The target is the ribonuclease P protein component from Dermabacteraceae: MRAASRLRHNDDFRLTTRQGVSAARSHVVVHLAILSSPEVKRIQEEPRVGFVVSKKVGNSVVRSRTKRRLREIMRARLDRLPAYATVVVRTRAGINDIGHDTLVSEVDSALTSALGKLAKRNATHEGTRG

The starting binder is a nanobody (VHH): EVQLVESGGGLVQPGGSLRLSCAASGRIDSTYNAGWYRQAPGKGRELVAGIYALVGSTGYADSVKGRFTISRDNAKNTLYLQMNSLRPEDTAVYYCAFARYPGGSLRRRNVAYWGQGTLVTVSS

Predicted starting complex, target first:
């Protein structure tokens, strides 16, 4: 995943988790937000993705492997993310015990759910009642 | 099935105005990001204006800022581009464009729904 597509600042991680929508599955949680819109100098901006791998997942080797698995899964999904989106993918217990296809399925399901929640939130705020 | 009906193009003098319309049907609703692309002769398509439902804002290419205004009528499911102070370099085929997914990007590869194109010619 390109460096420009990586979420880098602690504030962005915290704000995505606190202000975004989320969807949890057995082994992952996906947080999705559109943080405070910058003045739009560029007509488009790449979505950015960050990962939080709990120390409970294992030692540094295990955590790095887990992060790499999640990064590859999300790399293939960047084109599905909203413009200006930030995404945080967090691990849950037992993630080392599942196969790749199961992990992909959980990430896809959670991401689809989070996308739906975000769309509903914005339709309520910008709909016919506004 | 999604259908897009564009209108409003034509010949106009420099300094003039045109308003483009794009009526969308099918599963496209106000949760889909929408924009206007243009393609000048011999050039690639460029995004000139976007309306971003989840952000709640609009964006413009530098070449059209202050002259073009994108807007959307959710009740009519219609996208508009008001083009003022037109210049010869605005001559292009204009395409309405809708993202593949709700909230989705307006990058060219992420546009799933394109209008047929409407020609705008700015000439004396």

The site centres on two stretches of the target, Ile34 to Pro47 and Asp79 to Tyr84, both largely loop, with helical Leu118, Ala119 and Asn122 alongside. Numbering runs sequentially along each chain, not by an antibody scheme, and all replacements are in the binder. Nothing here was measured: the structures and outcomes are computed predictions.

## Round 1

A53S+S105T alters CDR2 and CDR3 of the starting design, which has no reliable pose and so no contacts to assign. Would the pair be worth keeping?

Yes, predicted binding improves greatly, and this becomes the running best. Binder Thr105 rests against target Pro47 and Ala83, while binder Ser53 makes no lasting contact. Threonine's extra methyl may suit that nonpolar patch, though either replacement could be responsible.

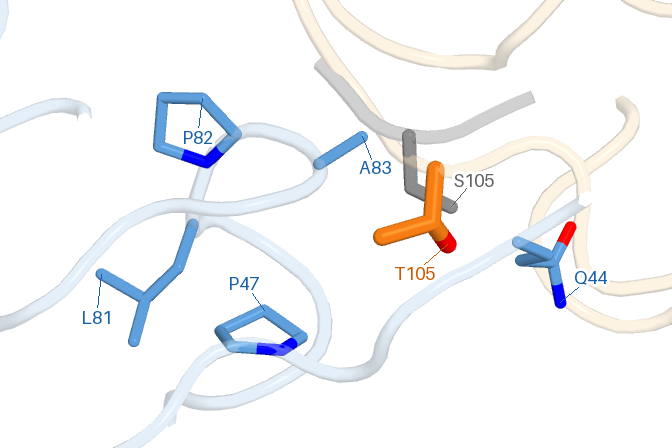
S105T near target Pro47 and Ala83, with the old side chain gray, the new one orange and target residues blue. In every panel, a dashed line is a polar contact in that particular model; the description keeps to bonds found in a majority of the models.

## Round 2

Y101E+N110K changes two CDR3 residues: Tyr101 lies against target Asp79 and Arg80, and Asn110 against Asp79. Should the pair go forward?

No, it is predicted to undermine binding severely, and no reliable pose remains. The new charges look complementary to the target's, but may not make up for the ring's broad packing surface.

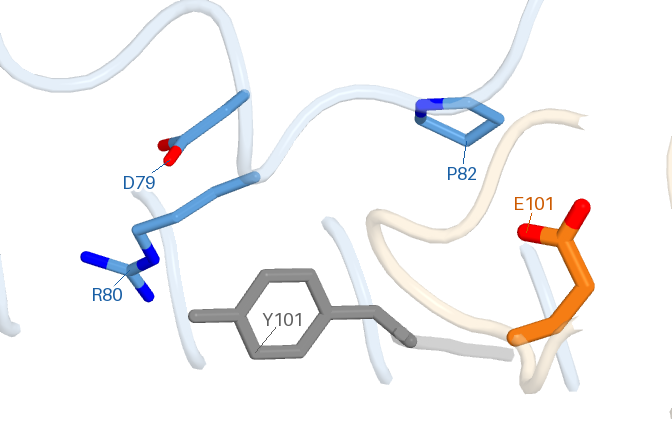
Y101E with target Asp79, Arg80 and Pro82.

## Round 3

In L54Y+R107F, CDR2's Leu54 touches target Pro82 and Asn122, and CDR3's Arg107 forms a salt bridge with target Glu46. Is this variant going to bind worse?

No, far better in the prediction, and it becomes the running best. Binder Tyr54 keeps leucine's partners and adds target Ile34 and Leu118, while binder Phe107 lies along target Gln44 and Glu46. The added ring packing plausibly outweighs the lost salt bridge.

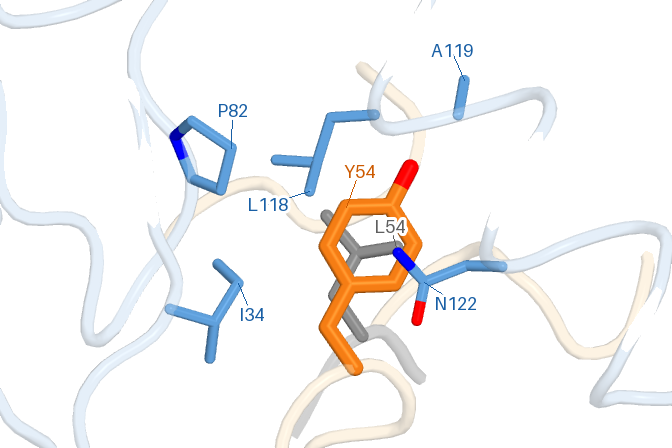
L54Y among target Ile34, Pro82, Leu118 and Asn122.

## Round 4

Y54L+T105S restores two starting residues. Binder Tyr54 contacts target Ile34, Pro82, Leu118 and Asn122, and binder Thr105 contacts target Pro47 and Ala83. Is the pair worth adopting?

No, modelled binding declines, so the running best stands. Leu54 gains a backbone hydrogen bond to target Asn122 but loses Ile34 and Leu118, and Ser105 loses target Pro47. Both smaller side chains cover less nonpolar surface, the likely cost.

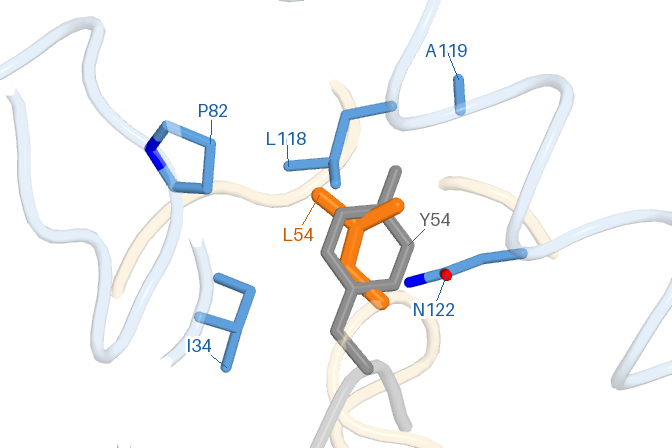
Y54L with target Ile34, Pro82, Leu118 and Asn122.

## Round 5

N33S+V55P replaces CDR1's Asn33, which grazes target Ala83, and CDR2's Val55, which sits against target Ile34, Ser36 and Tyr84. Should it be carried into further maturation?

Yes, it is predicted to boost binding and becomes the running best. Ser33 has no stable contact, and Pro55 only brushes target Ile34, Ser36 and Asn122. The gains lie nearby: binder Ser57 hydrogen-bonds to the backbone of target Ser37, and binder Thr58 pairs backbone to backbone with target Pro38 and Val40, although binder Leu106 loses its bond to target Gln44. Proline may hold CDR2 in a suitable shape, but its effect is not separated from that of Ser33.

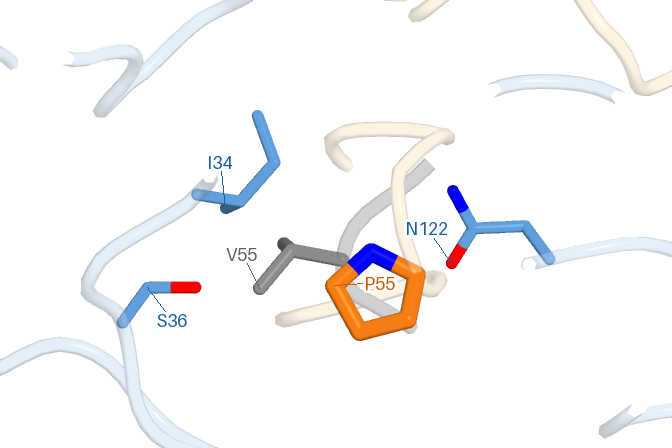
V55P near target Ile34, Ser36 and Asn122, with the old binder laid onto the new pose.

## Round 6

Y54K+G104P replaces Tyr54, now nestled among target Ile34, Pro82, Leu118, Ala119 and Asn122, and Gly104, which skims target Leu81 to Ala83. Will this variant bind worse?

Yes, far worse by prediction, with no dependable pose, and it is dropped. Lysine would bring a charge into mostly nonpolar surroundings, and proline may restrict a turn that needs glycine.

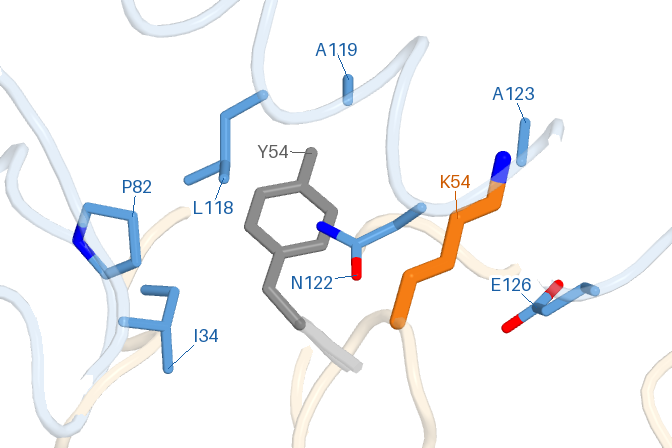
Y54K laid onto the earlier pose, near target Ile34, Pro82, Leu118 and Asn122.

## Round 7

In G103F+T105S, binder Gly103 shares a backbone hydrogen bond with target Ala83, and binder Thr105 touches target Pro47 and Ala83. Would these replacements be worth keeping?

No, computed binding falls sharply. Phe103 reaches target Ala119 but loses the Ala83 bond, and Ser105 gives up target Pro47 while bonding to the backbone of Leu81. Binder Ser57 and Thr58 also lose their bonds to target Ser37 and Pro38, suggesting that the whole binder shifts, perhaps to accommodate the ring.

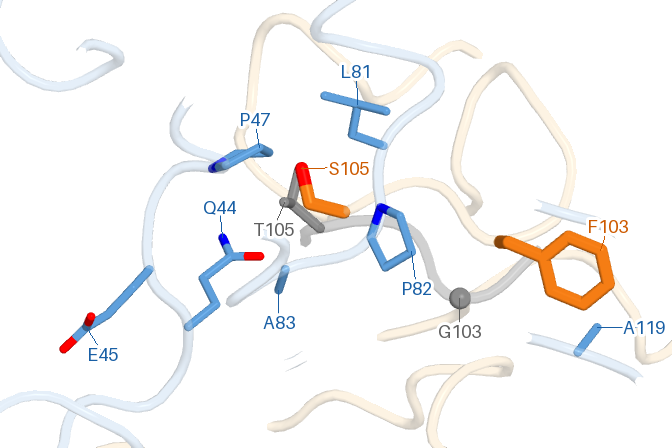
G103F+T105S near target Pro47, Leu81, Ala83 and Ala119.

## Round 8

G59N+G103L replaces two glycines: Gly59 in CDR2 lightly touches target Val40 and Ile43, and Gly103 bonds to the backbone of target Ala83. Should this pair advance?

No, it is expected to weaken binding greatly, and the binder finds no reliable placement. A side chain at 103 may obstruct the close approach of the two backbones, though Asn59 could contribute too.

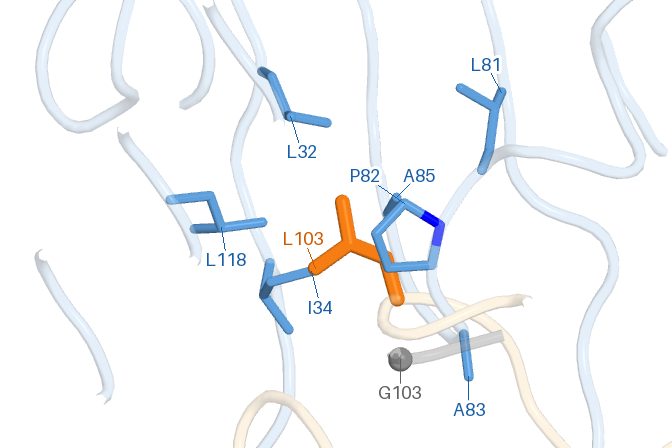
G103L laid onto the earlier pose, near target Ile34, Pro82, Ala83 and Leu118.

## Round 9

Y52G+L106E changes CDR2's Tyr52, which hydrogen-bonds to the backbone of target Ile43 and leans on Ala83 and Tyr84, and CDR3's Leu106, which grazes target Gln44. Does the variant bind worse?

Yes, much worse in the model, which yields no trustworthy pose, so it is set aside. Glycine removes a side chain linking both target loops, and Glu106 adds negative charge near the target's acidic Glu45 and Glu46. Either could hurt.

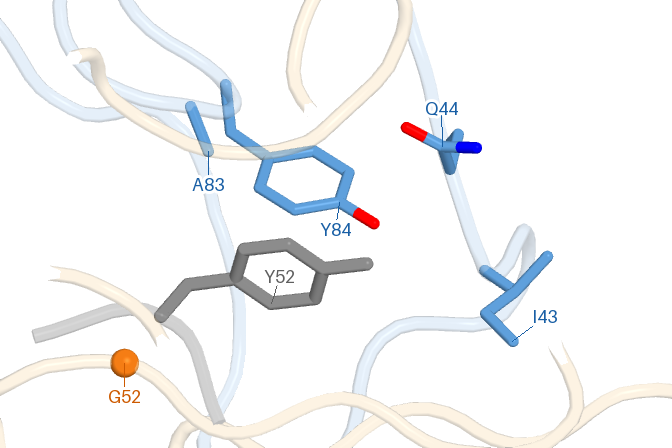
Y52G laid onto the earlier pose, with target Ile43, Gln44, Ala83 and Tyr84.

## Round 10

Y52M+N110Y replaces binder Tyr52, with its contacts to target Ile43, Ala83 and Tyr84, and binder Asn110, now only just touching target Asp79. Would adopting it pay off?

No, predicted binding drops steeply and the pose becomes uncertain. Methionine is hydrophobic but lacks tyrosine's flat ring and hydroxyl, which may both matter here. Asn110's faint contact says little about tyrosine's effect at that position.

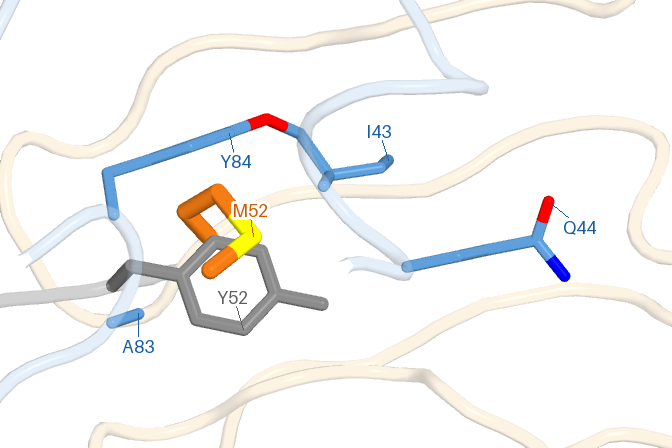
Y52M with target Ile43, Gln44, Ala83 and Tyr84.

## Round 11

G103I+N110R alters binder Gly103, the backbone partner of target Ala83, and binder Asn110, at the edge of target Asp79. Should it be taken forward?

No, it is predicted to impair binding heavily, leaving no credible pose. Arginine could in principle pair with the aspartate, but branched isoleucine probably fits poorly where glycine lay so close to the target.

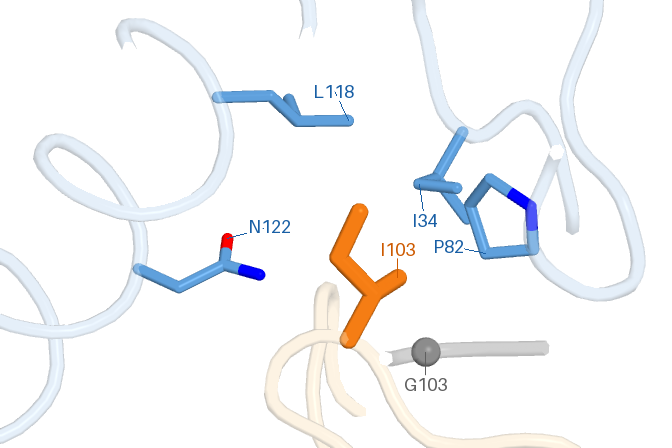
G103I near target Ile34, Pro82, Leu118 and Asn122.

## Round 12

Y54E+R109E replaces binder Tyr54, in its patch around target Ile34 and Leu118, and CDR3's Arg109, which forms salt bridges with target Glu46 and Asp79 despite the like charge of nearby Arg2. Is binding going to suffer?

Yes, modelled binding is far weaker, with no settled pose, and the pair is discarded. Glu109 would likely repel both acidic partners, while Glu54 would put a charge against nonpolar side chains.

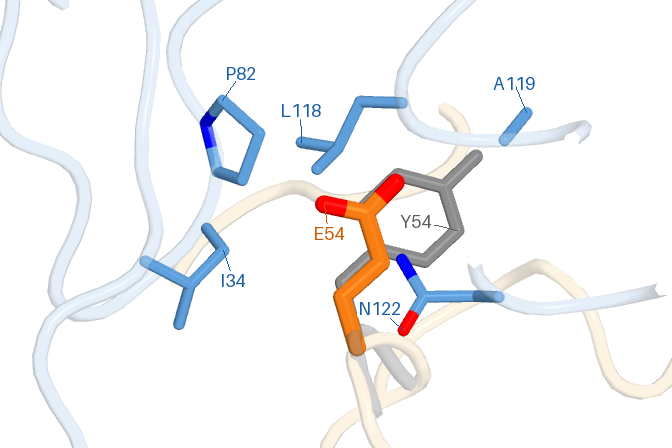
Y54E laid onto the earlier pose, near target Ile34, Pro82, Leu118 and Asn122.

## Round 13

Y54L+F107R reverses round 3. Binder Tyr54 spans target Ile34, Pro82, Leu118, Ala119 and Asn122, while binder Phe107 lies along target Gln44 to Glu46 and bonds to Gln44 through its backbone. Is the reversal worth keeping?

No, computed binding declines greatly. Leu54 retains only target Pro82 and Asn122, and Arg107 touches only target Glu46, restoring the salt bridge. Binder Ser57 and Thr58 lose their bonds to the target backbone, so the two rings together may steady the wider interface.

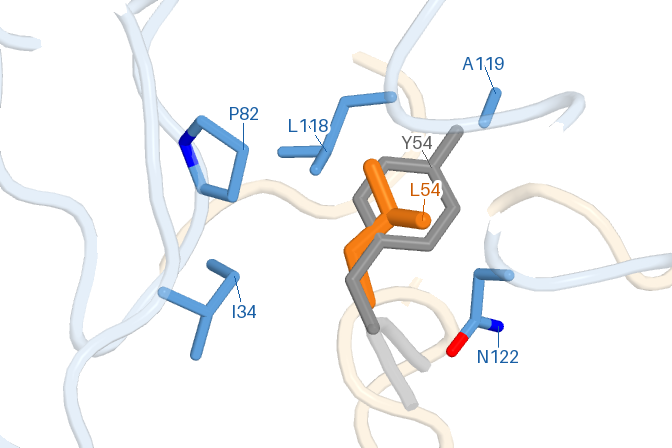
Y54L beside target Ile34, Pro82, Leu118, Ala119 and Asn122.

## Round 14

Y52S+G104M changes binder Tyr52, which links target Ile43 with Ala83 and Tyr84, and binder Gly104, which brushes target Leu81 to Ala83. Should these replacements join the running best?

No, they are predicted to erode binding badly, and no dependable pose emerges. Serine keeps a hydroxyl but is probably too short to stand in for tyrosine, and methionine may crowd the CDR3 turn.

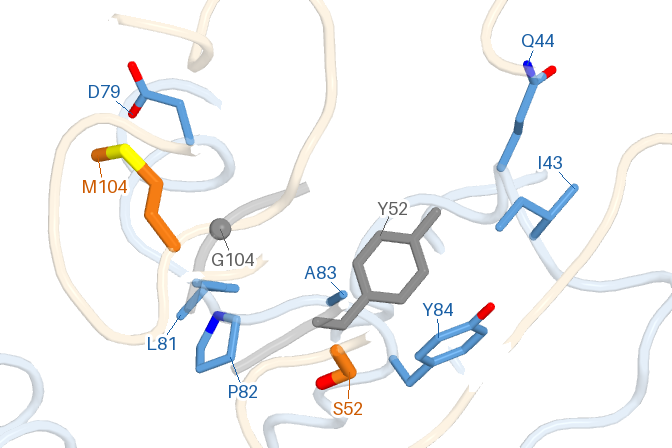
Y52S+G104M with target Ile43, Leu81, Pro82, Ala83 and Tyr84.

## Round 15

T58H+G103I replaces two binder residues that bond backbone to backbone: Thr58 with target Pro38 and Val40, and Gly103 with target Ala83. Will the variant bind worse?

Yes, far worse according to the prediction, so it is not kept. His58 holds no lasting contact, Ile103 leans on target Pro82 without the Ala83 bond, and binder Tyr54 loses Pro82. Backbone bonds evidently can depend on side chains, presumably through loop shape and spacing.

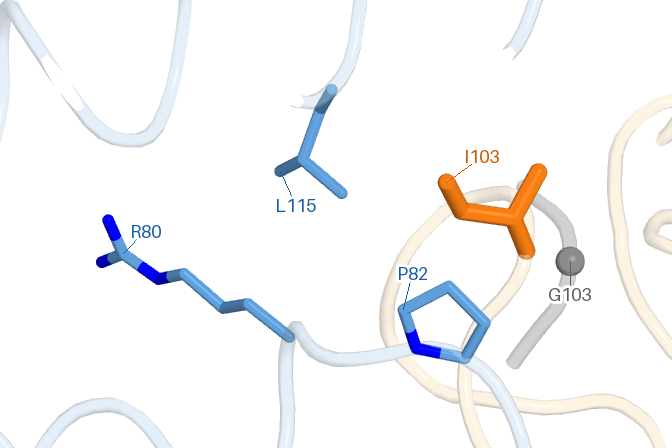
G103I with target Arg80, Pro82 and Leu115.

## Round 16

Y54W+G104V replaces binder Tyr54, set between target Ile34, Pro82 and the Leu118 helix, and binder Gly104, lightly touching target Leu81 to Ala83. Would this pair be worth adopting?

No, predicted binding falls a long way. Trp54 touches only target Asn122, Val104 meets target Arg80, and binder Ser57 and Thr58 lose their bonds to the target backbone. Tryptophan may be too large for the patch, or valine may displace the loop.

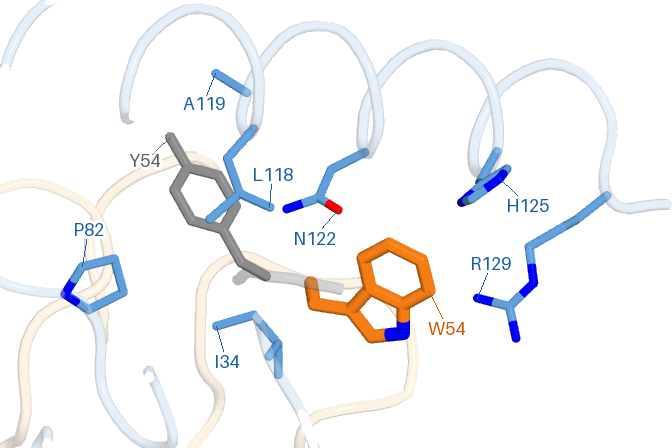
Y54W near target Ile34, Pro82, Leu118 and Asn122.

## What the predictions favor

The best design overall comes from round 5 and carries N33S+A53S+L54Y+V55P+S105T+R107F. It has a confidently modelled interface and is predicted to bind far better than the start: EVQLVESGGGLVQPGGSLRLSCAASGRIDSTYSAGWYRQAPGKGRELVAGIYSYPGSTGYADSVKGRFTISRDNAKNTLYLQMNSLRPEDTAVYYCAFARYPGGTLFRRNVAYWGQGTLVTVSS

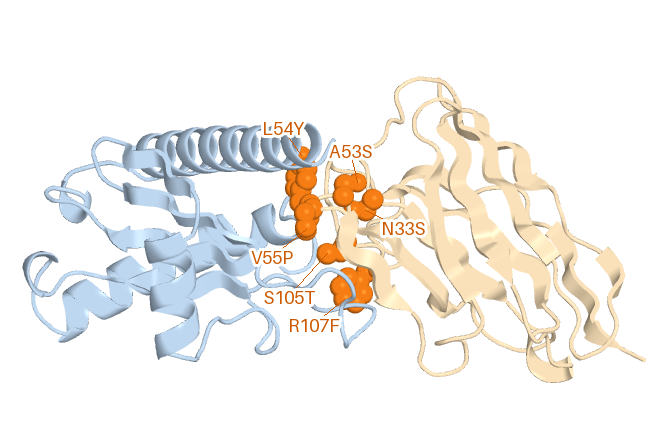
The final complex, with the target pale blue, the binder pale orange and side chains that differ from the start as orange spheres.

Replacements always came in pairs, so each position's preference is an inference. The predictions favor aromatic packing: binder Tyr54 on the patch around target Ile34, Pro82 and Leu118, Tyr52 between target Ile43 and Tyr84, Tyr101 on target Asp79 and Arg80, and Phe107 along target Gln44 to Glu46. Binder Thr105 suits target Pro47 and Ala83, and binder Arg109 supplies positive charge for target Glu46 and Asp79.

They also favor close backbone contact, with binder Gly103 against target Ala83, and binder Ser57 and Thr58, following Pro55, along target Ser36 to Val40. Framework Leu47 and Tyr60 add packing on target Ile43, Gln44 and Glu39.

On this evidence, avoid side chains at binder positions 103 and 104, charged, smaller or bulkier substitutes for Tyr54, loss of the rings at 52, 101 and 107, and an acid at 109.